# Side-chain replacements in a minibinder against a DUF4142 protein

An arginine projects from a helix of the target, a bacterial DUF4142 domain-containing protein, and meets tyrosine and aspartate side chains of a 76-residue minibinder. The site also holds further arginines, a glutamate and a valine. All structures and outcomes here are computed, and none rests on a binding measurement.

Target: MNRLALVAALLAVGCGGGKAARPDGASDQAPSWLSEGTGAIRGEGGRRLQGVGVASGVSDPKARRRQADGAAREQLQSAVDALARALAKAGESPQDGEAVRAIARKAAVQEGAIRDHWVTPDGDERALSVIEFDAFKRALQSVDGDERVRREMFSNLDRAFDQVAAASR

Starting binder: ELLDLEDLSPEELRRRAEEDYDAFVEEARALYRAADEDGSAELEDQFKAYRDALYDYLDENDDDYDEDAVYRELAQ

Structure prediction before any mutation:
Amino acid sequence: MNRLALVAALLAVGCGGGKAARPDGASDQAPSWLSEGTGAIRGEGGRRLQGVGVASGVSDPKARRRQADGAAREQLQSAVDALARALAKAGESPQDGEAVRAIARKAAVQEGAIRDHWVTPDGDERALSVIEFDAFKRALQSVDGDERVRREMFSNLDRAFDQVAAASR
Amino acid sequence: ELLDLEDLSPEELRRRAEEDYDAFVEEARALYRAADEDGSAELEDQFKAYRDALYDYLDENDDDYDEDAVYRELAQ
């Protein structure tokens, strides 16, 4: 009860809504995150890590959205892993790599969120999971992990992010 | 090593979540950590089965849960 009562509705918006976009109105451009894909992104809203997930062939809209969301979180994890590798490489101790990865993953779990969905008329659904750069940077200061490693990650983060973002283009 | 393979069916997992939600969440957390430590695709698949069963249970029993909050609870 208490955990169920603490969970607030947020992104269950997509029931039915995705089907109406094309036939009845100004069919719009696909959102830019579809073409940007999974990775480190420098966009108009700032820097972010993002993961794009896909669910195809699932007839139940709720199940389809949940599958897309799960895939998006897995993709975000892959972007976070790439950032963690860049952070580890920027660090001075090769043996810190596993600690860097663990800290980065904790920050990503803390700050990652599903932000958007796109459903085609065919019923394929894509979901977007995002971590804002500033939120990730702040999370490095508080998540569980070796303080020296977290400080080193913090000081290298801008450069590491830029390297990953450049490689994604 | 931590889990019976027979317990991976979606129906059984959903039943477990109903019987003892907190224990189910702790099992999922153990899977998440083990999959991460071992790099095991099989343990990742088991975690995903737990995750999906939990969302199915919540869909049936809580109209208004926060999906990101649930994920954060599982991925500890």
């Amino acid at each position: 009860m208490n955990r169920l009562a603490l969970v607030a509705a947020l992104l269950a918006v997509g029931c039915g809504g995705g089907k109406a976009a094309r036939p009845d109105g100004a069919s719009d451009q696909a959102p830019s995150w579809l073409s940007e894909g999974t990775g480190a992104i420098r966009g108009e809203g700032g820097r972010r890590l993002q993961g794009v997930g896909v669910a195809s062939g699932v007839s139940d809209p709720k199940a389809r959205r949940r599958q897309a969301d799960g895939a998006a979180r897995e993709q975000l994890q892959s972007a976070v892993d790439a950032l963690a590798r860049a952070l580890a490489k920027a660090g001075e101790s090769p043996q810190d790599g596993e600690a860097v990865r663990a800290i980065a993953r904790k920050a990503a779990v803390q700050e990652g969120a599903i932000r958007d969905h796109w459903v085609t008329p065919d019923g394929d659904e894509r979901a977007l999971s995002v971590i804002e750069f500033d939120a990730f940077k702040r999370a490095l200061q508080s998540v569980d992990g070796d303080e020296r490693v977290r400080r080193e990650m913090f000081s290298n983060l801008d450069r590491a992010f830029d390297q990953v973002a450049a490689a994604s283009r | 090593e931590l889990l019976d393979l027979e317990d991976l069916s979606p129906e059984e997992l959903r039943r477990r979540a109903e019987e003892d939600y907190d224990a189910f969440v702790e099992e999922a957390r153990a899977l998440y950590r083990a999959a991460d430590e071992d790099g095991s695709a099989e343990l990742e698949d088991q975690f995903k089965a737990y995750r999906d069963a939990l969302y199915d249970y919540l869909d049936e029993n809580d109209d208004d849960y926060d999906e990101d909050a649930v994920y954060r609870e599982l991925a500890q």

That arginine is target Arg66, which faces binder helix 3, while helix 4 lies against target Arg73 and Val109. Every replacement is in the binder, and each mutant is compared with the baseline, the best design so far.

## Asp45→Thr + Leu74→Ala

Does Asp45→Thr + Leu74→Ala damage binding?

Result: It does; predicted binding suffers. Neither position, in helices 3 and 4 respectively, keeps a steady hold on the target before or after. The binder shifts, but the contacts do not explain the loss.

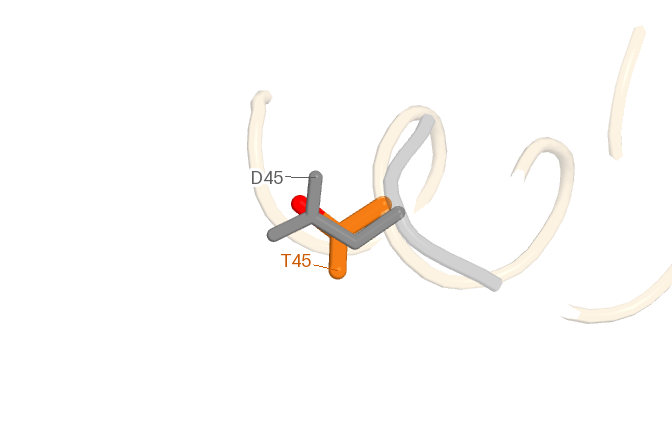
Asp45→Thr, old side chain gray and new orange, with no target residue (blue in other close-ups) near enough to draw. These views use one predicted model apiece and draw its polar contacts as dashes; a bond that most other predictions lack is treated as absent in the text.

## Tyr21→Pro

How would Tyr21→Pro change the interaction?

Result: It is predicted to weaken it. The tyrosine has no lasting target contact, whereas proline rests against target Val7 in an altered pose. Proline lacks a backbone amide hydrogen and may disturb helix 2.

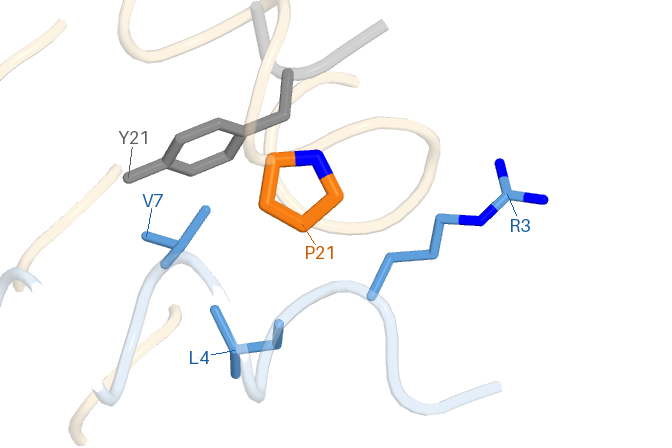
Tyr21→Pro with target Arg3, Leu4 and Val7.

## Asp64→Leu + Asp66→Val

Is Asp64→Leu + Asp66→Val worth synthesizing for tighter binding?

Result: No, it is expected to bind far worse. In the baseline's loop, Asp64 grazes target residues 7 to 9, while Asp66 lies against target Val7 and Ala8 and shares a backbone hydrogen bond with the latter. The mutant cannot be placed reliably. A more hydrophobic loop may change shape, but neither replacement can be singled out.

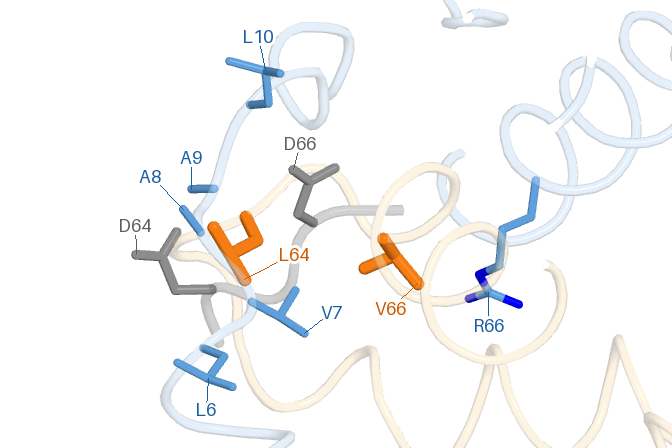
Asp64→Leu + Asp66→Val laid onto the earlier pose, with target residues 6 to 10 and Arg66.

## Glu44→Arg + Lys48→Asp

Does Glu44→Arg + Lys48→Asp harm binding?

Result: It doesn't; predicted binding improves, and this mutant becomes the baseline. In helix 3, Arg44 now brushes target Glu74, while position 48 trades a salt bridge with that glutamate for a like-charge approach. As the binder moves, its Asp59 gains a salt bridge with target Lys62 and its Glu67 loses one with target Arg73. These mixed changes leave the cause unclear.

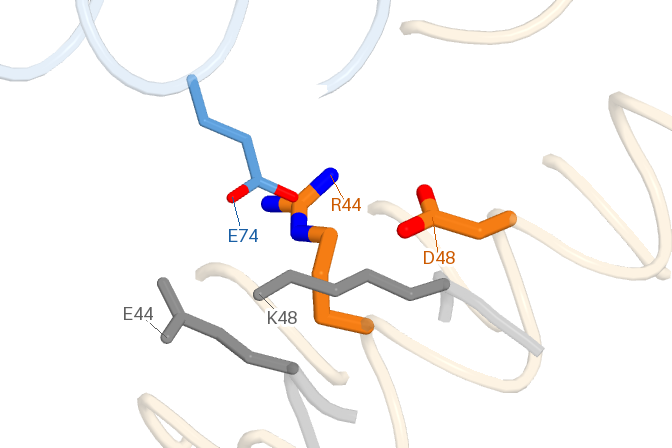
Glu44→Arg + Lys48→Asp with target Glu74.

## Tyr71→Gln

What would Tyr71→Gln do to the interaction?

Result: It would greatly weaken the modelled interaction. The helix 4 tyrosine lies against target Arg73, and with glutamine no dependable binding position emerges. An aromatic ring offers arginine a broad, flat surface that glutamine probably cannot match.

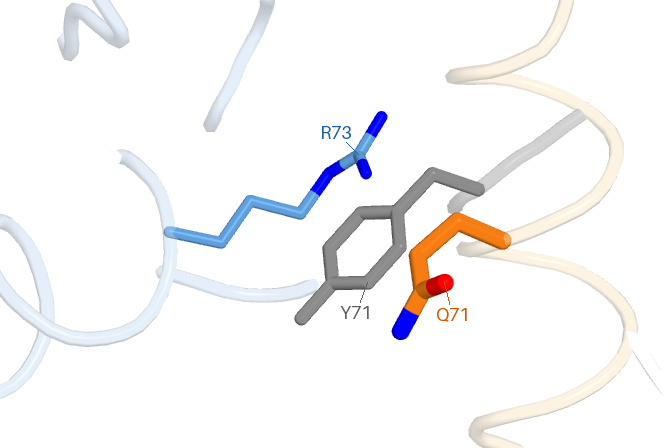
Tyr71→Gln with target Arg73.

## Arg44→Ser

Is Arg44→Ser worth making to tighten binding?

Result: Probably not; predicted binding looks unchanged, so Arg44 stays. Both side chains only skim target Glu74, although the pose moves. The earlier paired gain therefore seems not to require a positive charge here.

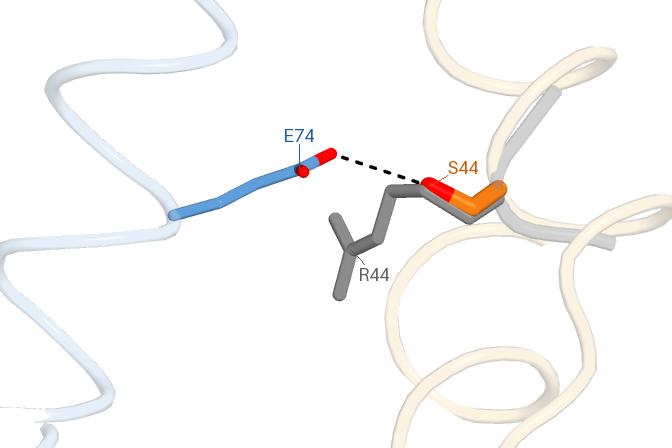
Arg44→Ser with target Glu74.

## Arg72→Met

Does Arg72→Met impair binding?

Result: It does; computed binding suffers badly. Methionine preserves the helix 4 packing against target Val109 and Gln110 but cannot donate arginine's hydrogen bond to the backbone of target Gly112. That bond may help anchor the helix, and new contacts elsewhere in the shifted complex do not compensate.

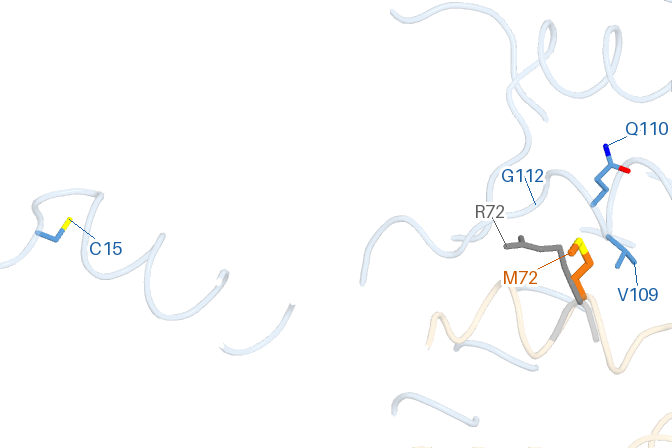
Arg72→Met with target Cys15, Val109, Gln110 and Gly112.

## Tyr55→Glu

How would Tyr55→Glu alter the interaction?

Result: It is predicted to strengthen it, and Glu55 joins the baseline. Like tyrosine, this helix 3 glutamate leans on target Arg66, but it adds a salt bridge and a backbone hydrogen bond to it. The binder resettles, its Asp52 also pairing with Arg66 and its Arg51 bonding to that residue's backbone. Better charge complementarity plausibly explains the gain.

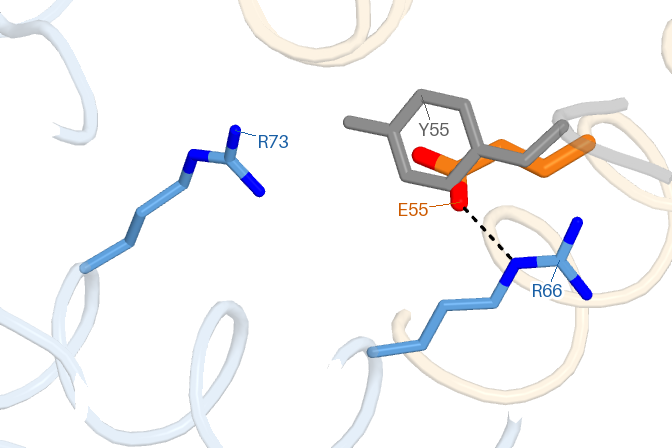
Tyr55→Glu with target Arg66 and Arg73.

## Asp66→Ile

If tighter binding is the goal, does Asp66→Ile merit synthesis?

Result: No, predicted binding is far worse. Binder Asp66 has no persistent target contact in this baseline, yet the mutant has no trustworthy pose. Direct contacts cannot explain this; aspartate may support a loop shape that branched, hydrophobic side chains disfavor.

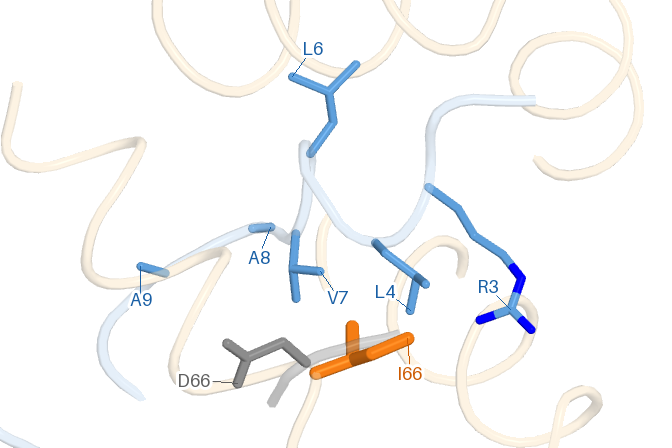
Asp66→Ile with target Arg3, Leu4 and residues 6 to 9.

## Tyr32→His + Ala69→Leu

Does Tyr32→His + Ala69→Leu damage binding?

Result: It does; modelled binding declines. Tyr32 in helix 2 lightly meets target Gln77, Arg105 and Val109, which histidine does not, and position 69 in helix 4 has no steady partner either way. The binder shifts, losing salt bridges from its Asp36 to target Arg101 and its Asp52 to target Arg66. Either replacement could be responsible.

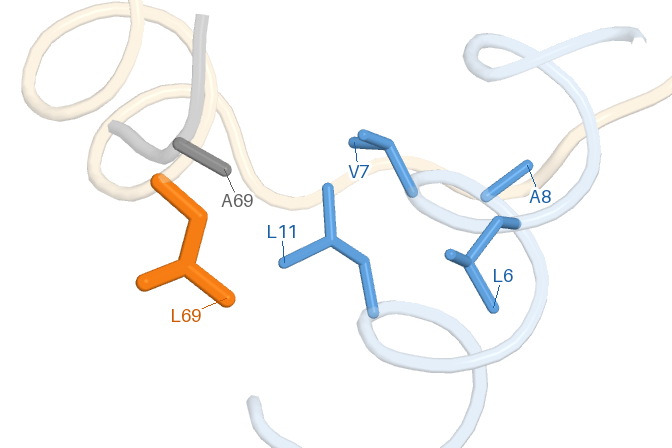
Ala69→Leu with target Leu6, Val7, Ala8 and Leu11.

## Asp52→Ala

How would Asp52→Ala affect the interaction?

Result: It would strengthen the predicted interaction, so Ala52 is carried forward. This helix 3 position gives up its salt bridge with target Arg66 but still sits against it, and binder Arg44 loses a salt bridge with target Glu74 as the pose adjusts. Lost bridges do not explain a gain. Possibly alanine relieves crowding among the binder's acids or steadies the helix.

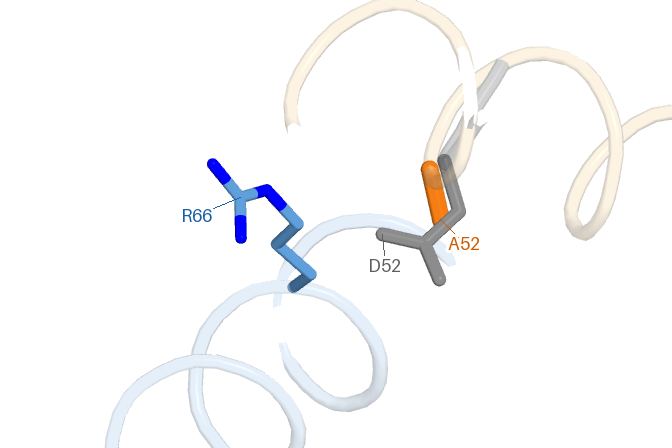
Asp52→Ala with target Arg66.

## Asp56→Trp

Is Asp56→Trp worth synthesizing for higher affinity?

Result: No, it is expected to bind much worse. The helix 3 aspartate forms a salt bridge with target Arg66, whereas tryptophan makes only glancing contact and the binder is displaced. The large ring may be hard to accommodate here.

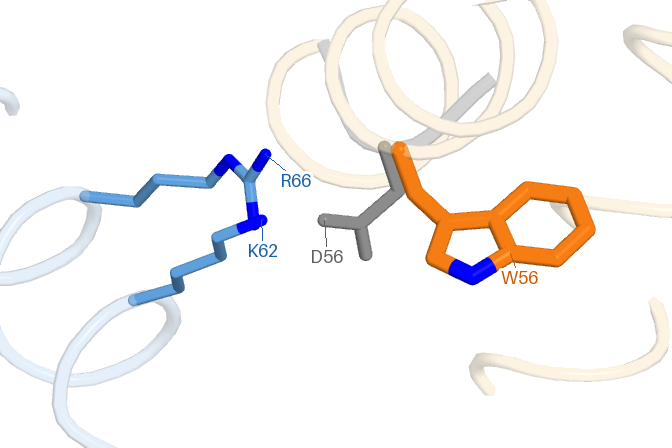
Asp56→Trp with target Lys62 and Arg66.

## Ala52→Ser

Does Ala52→Ser hurt binding?

Result: It doesn't; predicted binding is stable, and the baseline keeps alanine. Serine touches target Arg66 more lightly than alanine does, so either small, uncharged side chain appears acceptable.

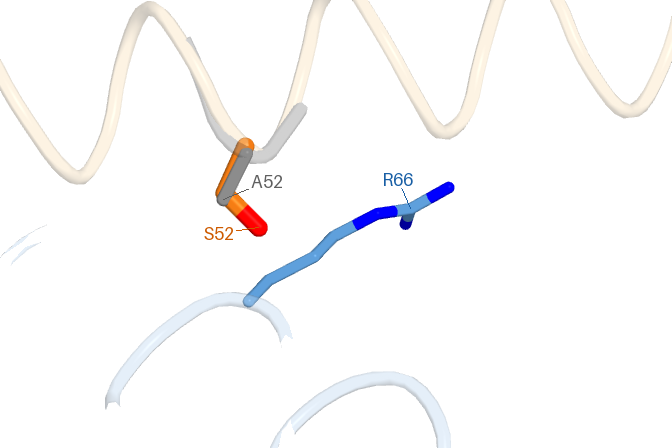
Ala52→Ser with target Arg66.

## Asp56→Asn

How would Asp56→Asn change the interaction?

Result: It likely wouldn't change predicted binding, and Asp56 remains. The salt bridge with target Arg66 fades to a faint contact and the pose shifts. Since a neutral residue of similar size is tolerated, tryptophan's penalty probably reflects bulk more than lost charge.

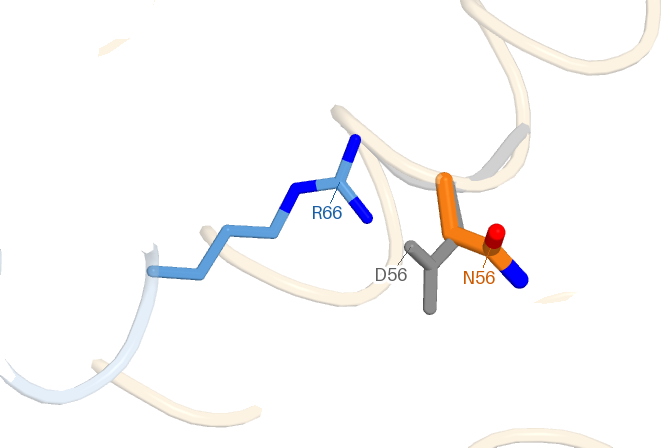
Asp56→Asn with target Arg66, the old binder laid onto the new pose.

## Glu67→Pro

Is Glu67→Pro worth making for tighter binding?

Result: Yes, likely worth it; computed binding improves, and Pro67 enters the baseline. Both residues hydrogen-bond to target Arg73 through their backbone, while binder Tyr65 loses a hydrogen bond to target Arg66. The contacts offer no clear reason, but proline often suits the beginning of a helix and may stiffen the start of helix 4.

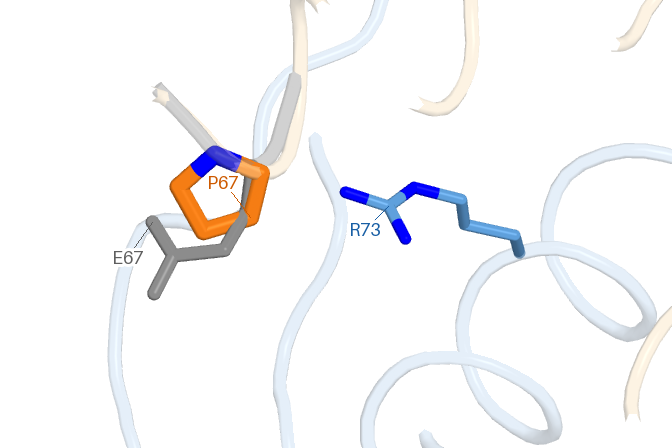
Glu67→Pro with target Arg73.

## Arg44→Ser on the Pro67 baseline

Does Arg44→Ser damage binding in this setting?

Result: It doesn't; predicted binding holds steady, and Arg44 is retained. Arginine now rests against target Glu74, while serine scarcely reaches it in a shifted pose. That packing apparently contributes little.

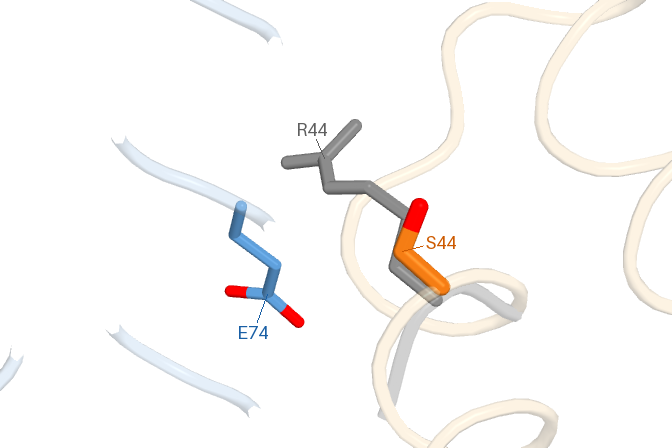
Arg44→Ser beside target Glu74.

## The final design

The best design carries Glu44→Arg + Lys48→Asp + Asp52→Ala + Tyr55→Glu + Glu67→Pro. It is predicted to bind far better than the starting binder, with a confidently modelled interface.

Final binder: ELLDLEDLSPEELRRRAEEDYDAFVEEARALYRAADEDGSAELRDQFDAYRAALEDYLDENDDDYDPDAVYRELAQ

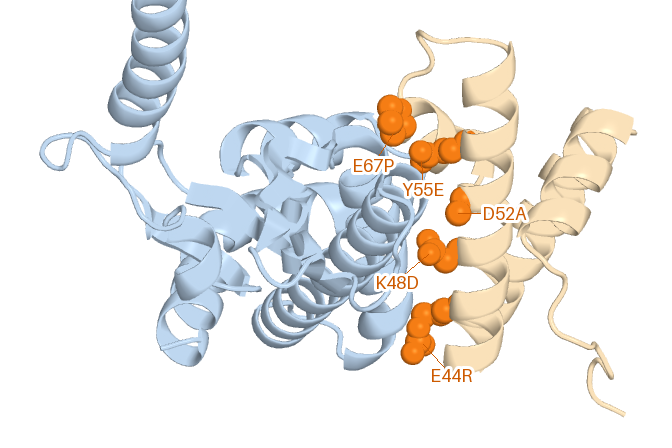
The final complex, target pale blue and binder pale orange, with side chains that differ from the start as orange spheres.

## What does this target want from a binder?

The predictions favor acidic side chains facing the target's basic ones. Binder Glu55, Asp56 and Asp59 surround target Arg66, with Asp59 also reaching target Lys62. Binder Asp36 pairs with target Arg101 and Arg105, and binder Asp68 with target Arg73, though neither is tested by replacement. Not every acid is needed: position 52 does better small and neutral, and 56 accepts asparagine.

On helix 4, the predictions favor proline at 67, an aromatic Tyr71 against target Arg73 and Val109, and Arg72 donating hydrogen bonds to the target backbone around Gly112. On helix 3, Arg44 and Asp48 help as a pair, although serine serves about equally at 44.

They argue against proline at binder position 21, a bulky ring at 56, branched hydrophobic residues at loop position 66, and giving up either the ring at 71 or the hydrogen-bonding side chain at 72.